# Side-chain requirements of a minibinder against an Aha1-like domain

The target, an Activator of Hsp90 ATPase homologue 1/2-like C-terminal domain-containing protein from Actinomycetota: MTTSTLPTLRGTATVALPLARAFAFFTDSFGSWWPAAYHIGSAEMADAVVEPRVGGRWYERGVDGSECDWGRVLAWEPPHRLLLTWQINGHWQFDPDPRRASEIEIRFTAYTPEQTTVTLEHRHLDRLVDGRAIHDTIAERGGGWSTLLELFRRTAESAS

The starting 67-residue minibinder: SMTFKEQREEIMRELREVRRAGNDPEKLEAARDKIYDLLDNIEAEDETDRIIAELLALQLEILIRAQ

The site combines two target loops, around Y38 and W92, with a helical surface spanning A133 to R154. The binder lays helix 3 along this surface, while helix 1 faces the loops. All structures and outcomes here are computational predictions, not laboratory measurements. Each trial is compared with the parent sequence, the best design up to that point.

## Helix 3 and the surface around target Y38

Trial 1 introduces L15Y/I52Y, and the binder is predicted to hold the target more tightly. In helix 3, I52 only grazes the target, whereas Y52 rests against target P35, Y38 and L151 and makes a backbone hydrogen bond with Y38. In helix 1, Y15 just reaches target W92, where leucine had no lasting contact. The larger rings plausibly cover more nonpolar surface, though their contributions cannot be separated. Both enter the parent sequence.

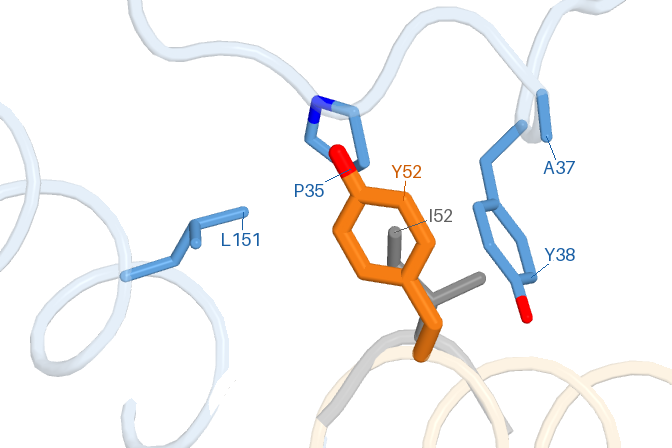
I52Y beside target P35, A37, Y38 and L151, with the old side chain gray, the new one orange and target residues blue. Only one of the repeated predictions is pictured each time, with dashes for its possible hydrogen bonds; a bond that most other predictions lack is treated as absent in the text.

In trial 2, the predicted effect of I51Q/Y52A is neutral. Alanine gives up the tyrosine's contacts, but Q51 adds target L151 to its contact with T147, and binder T48 engages target L151 and R154. These gains may offset the loss, so Y52 appears dispensable in this setting. The parent sequence stands.

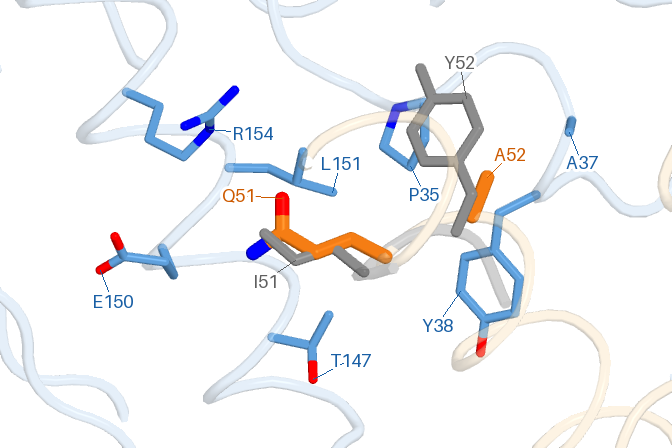
I51Q/Y52A near target P35, Y38, T147 and L151.

Trial 3, Q59K/L63F, weakens predicted binding. Both helix 3 positions keep their partners, target Y38 and W92 for residue 59 and target H91 and W92 for residue 63, and K59 adds a hydrogen bond to the target H39 backbone. The contacts explain little, although burying a charge beside aromatic rings may be costly. Neither substitution is kept.

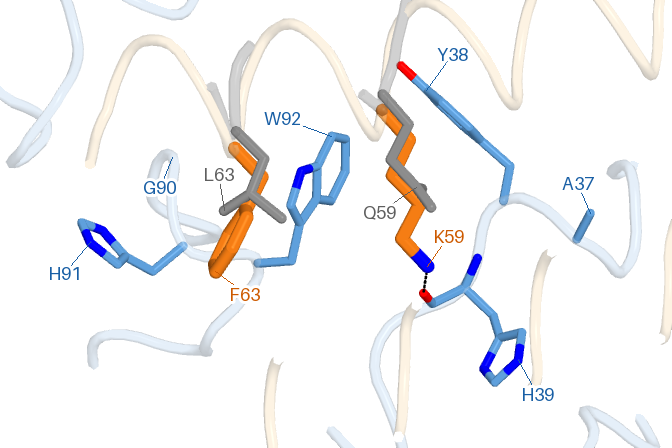
Q59K/L63F beside target Y38, H39, H91 and W92.

After Y36F/L55Q in trial 4, predicted binding is greatly reduced, and the pair is discarded. In helix 2, F36 lacks the hydroxyl that bonds to target R141. L55 sits among target P35, Y38, T147 and L148; glutamine loses P35 and L148 while hydrogen-bonding to T147 and the G144 backbone. Polar bonds probably repay little in so hydrophobic a pocket, but either substitution could be responsible.

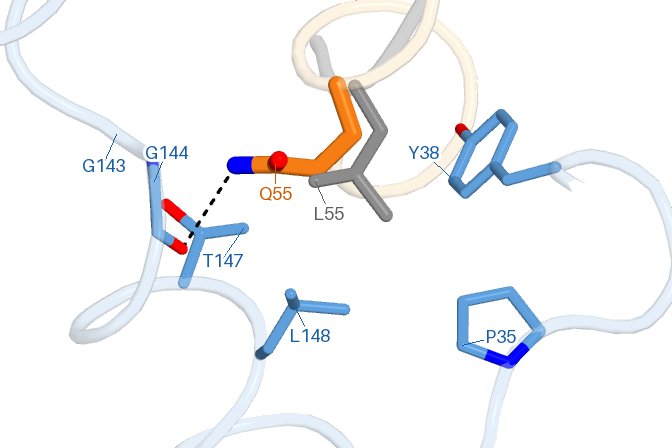
L55Q among target P35, Y38, G144, T147 and L148.

With R16E/Y52I/L58I, trial 5 is predicted to bind far more loosely and is also set aside. In helix 1, E16 loses arginine's hydrogen bond to the target A37 backbone and its contact with H39. I52 retains target P35 but not Y38 or L151. I58 merely brushes target I138 and R141, against which leucine fits closely, suggesting that branching matters even at equal size.

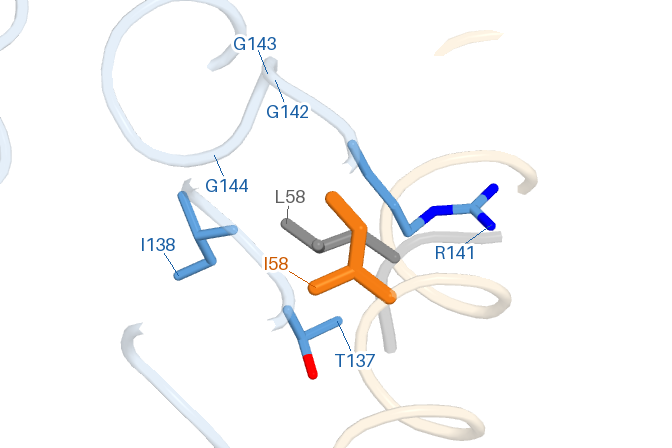
L58I near target T137, I138 and R141.

## The loops bearing target H39 and W92

The predicted effect of R16Y/L56I/Q59I in trial 6 is positive. Y16 lies against target H39 and E44, while binder Y15 takes over the hydrogen bond to the target A37 backbone. In helix 3, residue 56 trades target Y38 for a glancing contact with A37. I59 stays against target Y38 and W92 without glutamine's backbone hydrogen bond, and a hydrocarbon may suit these rings better. All three substitutions are carried forward.

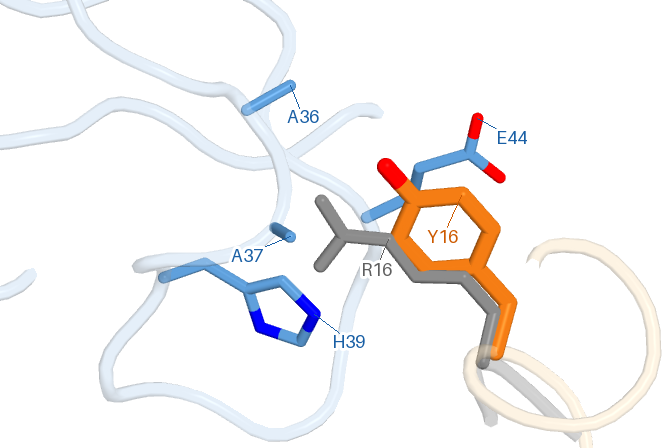
R16Y near target A37, H39 and E44, with the old binder laid onto the new pose.

Trial 7, Y36F/I59K, brings a marked weakening of predicted binding and is not retained. F36 still touches target R141 but cannot hydrogen-bond to it. K59 keeps target Y38 and W92 and gains backbone hydrogen bonds with H39 and W92, while binder Y15 loses target A37. As in trial 3, lysine's extra bonding accompanies a poorer result.

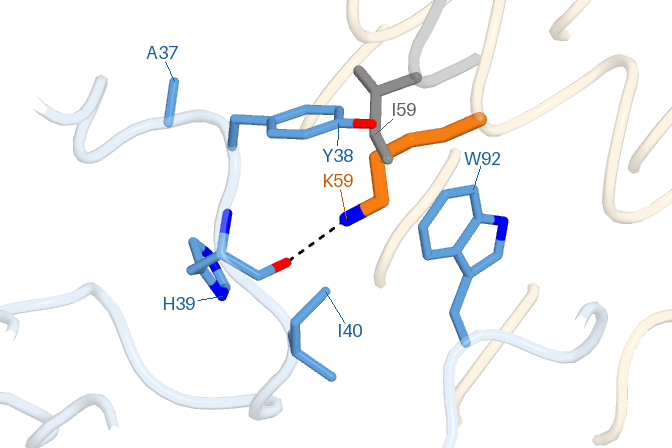
I59K beside target Y38, H39 and W92.

Following E43P/I59Q in trial 8, predicted binding is reduced. Binder loop position 43 has no lasting target contact as either residue. Q59 recovers its backbone hydrogen bond with target W92 but leaves Y38, and binder Y15 again loses target A37. The glutamine is the likelier cause, although proline could alter the loop. The parent sequence is unchanged.

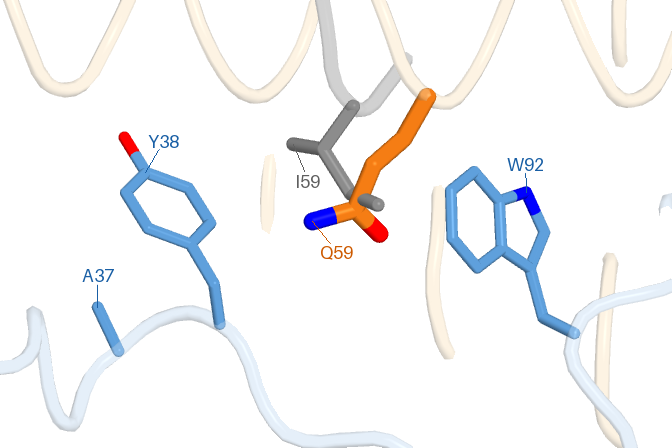
I59Q near target A37, Y38 and W92.

In trial 9, R13Q/I59Q is predicted to bind more loosely and is likewise dropped. Position 13 in helix 1 stays clear of the target, and Q59 this time touches both target Y38 and W92. No lost contact explains the result, but two declines with different, noncontacting companion substitutions suggest that position 59 prefers isoleucine.

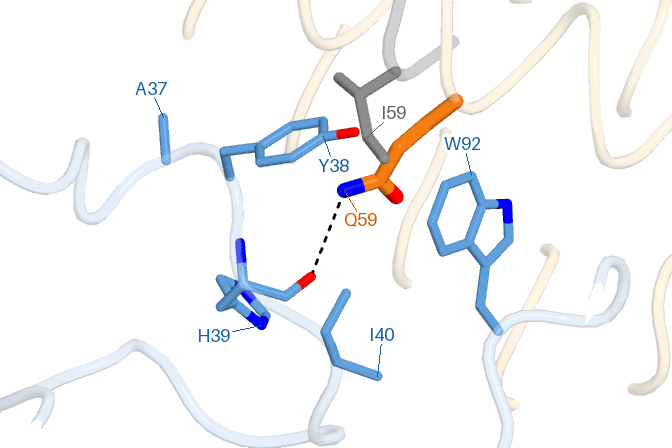
I59Q beside target Y38, H39 and W92.

The predicted effect of Y16R/I59Q in trial 10 is strongly negative, and the parent sequence stays. R16 only skims target H39 and S42, losing tyrosine's contact with E44. Q59 remains against target Y38 and W92, but binder Y15 releases target A37. Since the decline exceeds those of trials 8 and 9, arginine seems to add a cost in this background.

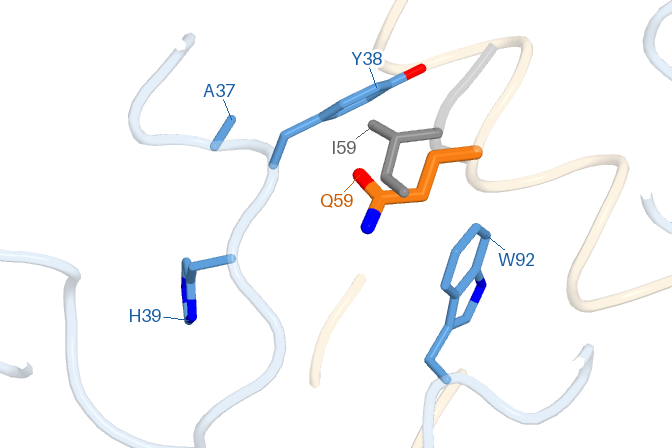
I59Q with target A37, Y38, H39 and W92.

## The target's helical face and its margins

Trial 11 combines R19S/Y52V/L58S, which greatly weakens predicted binding. In helix 1, R19 hydrogen-bonds to the backbone of target H39, I40 and G41, which serine does not reach. V52 loses target L151, and S58 loses the close fit against target I138 and R141. Shortening all three side chains probably leaves gaps across the interface, and none is kept.

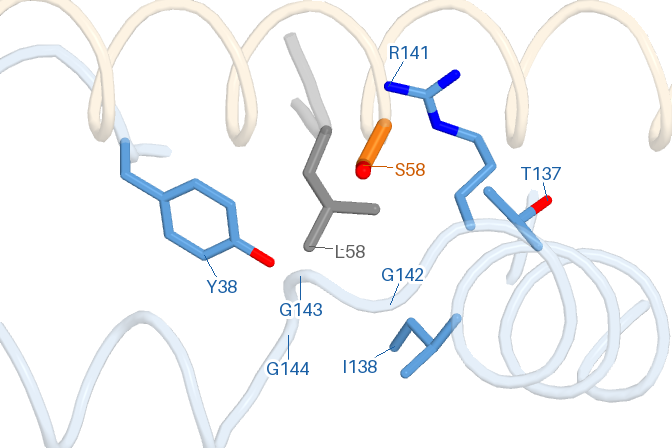
L58S near target T137, I138 and R141.

Predicted binding after E54G/L55T in trial 12 is much reduced, so the parent sequence stands. Glycine removes a salt bridge to target R141 and may destabilize helix 3. Of leucine's partners, target P35, Y38, T147, L148 and L151, threonine retains only Y38. As in trial 4, a polar residue at position 55 appears to fill the pocket poorly.

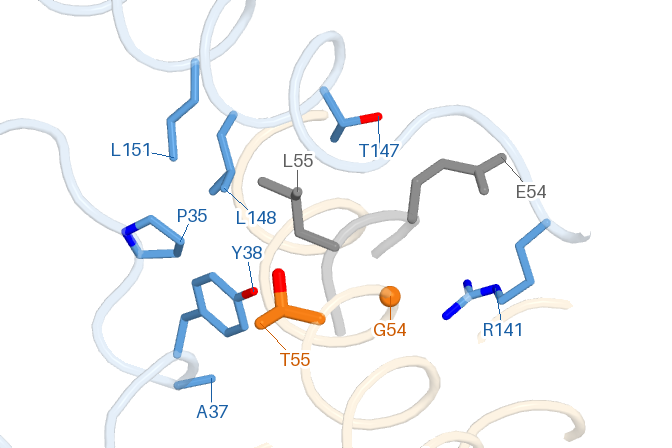
E54G/L55T near target P35, Y38, R141, T147, L148 and L151.

With Y16R/R65V, trial 13 is predicted to bind more tightly. R16 now forms a salt bridge with target E44, which it lacks in trial 10. Near the end of helix 3, V65 gives up arginine's bonds to target T137 and E140 and settles against A133, while binder I62 moves from target T137 to I138. Closer nonpolar packing may outweigh the exposed polar bonds, though neither substitution is tested alone. Both join the parent sequence.

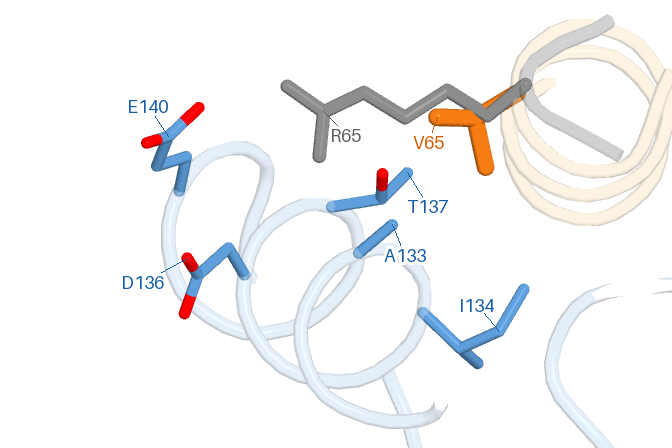
R65V near target A133, T137 and E140.

In trial 14, the predicted effect of I51V/I62R is strongly negative. The variant cannot be placed reliably on the target, so its contacts are unknown. In the parent sequence, which is retained, I51 lies against target E150 and R154, and I62 against target W92 and I138. A long, charged side chain at that hydrophobic spot is plausibly the greater disruption.

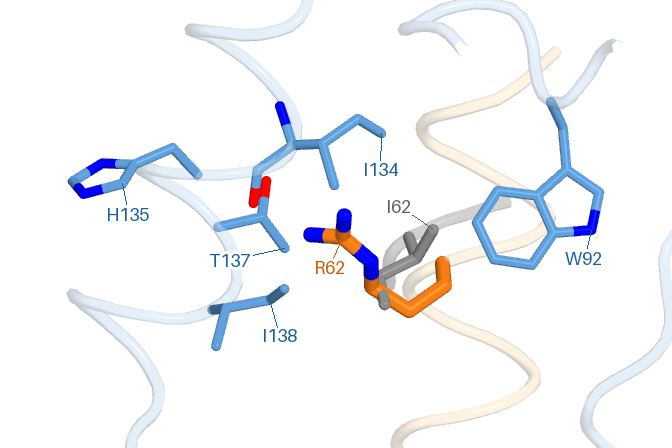
I62R near target W92 and I138, with the variant laid onto the earlier design's pose.

Trial 15, R16A/E61Q, sharply weakens predicted binding and is discarded. A16 loses the salt bridge to target E44. In helix 3, Q61 moves closer to target T137 but removes a negative charge near target R141, whose salt bridge with binder E54 also disappears. Lost charge pairing at either site may account for the decline.

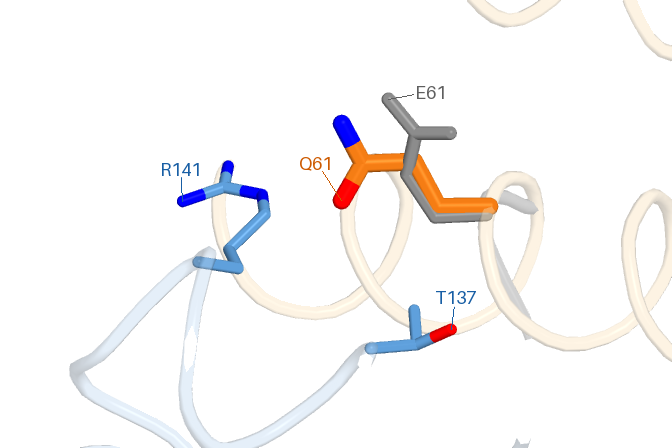
E61Q beside target T137 and R141.

After L55R/I62Q in trial 16, predicted binding is greatly reduced, and no dependable arrangement of the complex emerges. Binder L55 otherwise fills the pocket by target Y38 and L148, and I62 bridges target W92 and I138. Making both polar presumably undermines helix 3's hydrophobic face. The parent sequence is kept.

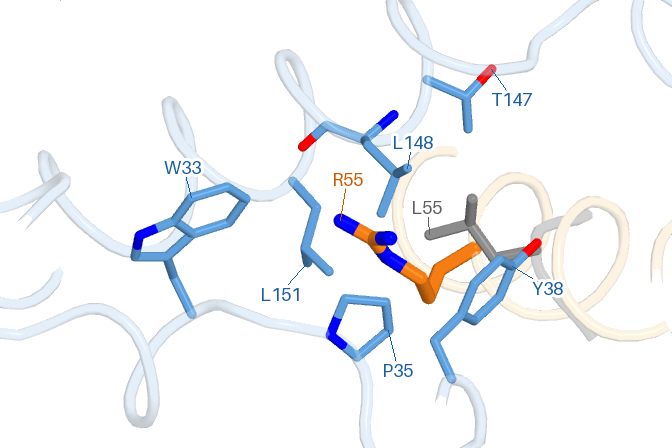
L55R near target P35, Y38, T147, L148 and L151, with the variant laid onto the earlier design's pose.

## The interface as a whole

The best design comes from trial 13 and differs from the start by L15Y/I52Y/L56I/Q59I/R65V. It is predicted to bind far better than the starting sequence, with a confidently modelled interface.

Final sequence: SMTFKEQREEIMREYREVRRAGNDPEKLEAARDKIYDLLDNIEAEDETDRIYAELIALILEILIVAQ

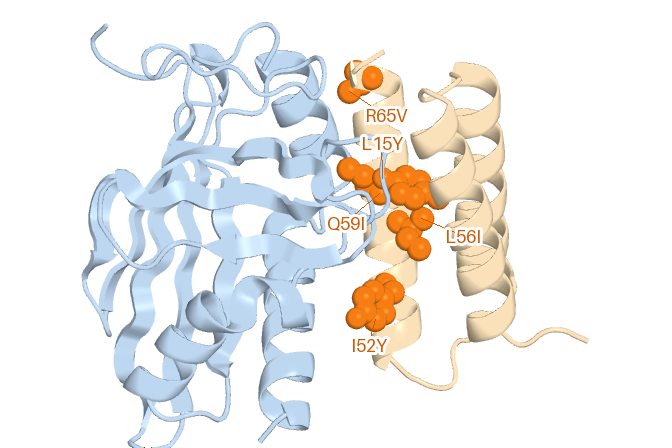
The final complex, with the target pale blue, the binder pale orange and side chains that differ from the start as orange spheres.

The predictions favor a continuous hydrophobic face on binder helix 3: L55 in the pocket lined by target P35, Y38, T147, L148 and L151, L58 against target I138 and R141, I59 against target Y38 and W92, and I62 between target W92 and I138. A small nonpolar residue at binder position 65 suits target A133. Tyrosine is accommodated at binder positions 15 and 52, although Y52 can be spared alongside Q51.

Around this face, the predictions favor long polar side chains with specific partners. Binder R19 reaches the backbone of target H39 to G41, and binder Y36 and E54 engage target R141. Binder position 16 needs to reach target E44, with tyrosine or arginine depending on context.

Because the substitutions come in groups, each preference remains an inference. The predictions argue against polar or charged residues at binder positions 55, 59 and 62, even when they add hydrogen bonds, and against replacing L58, shortening residues 16 or 19, or removing the binder's partners for target R141.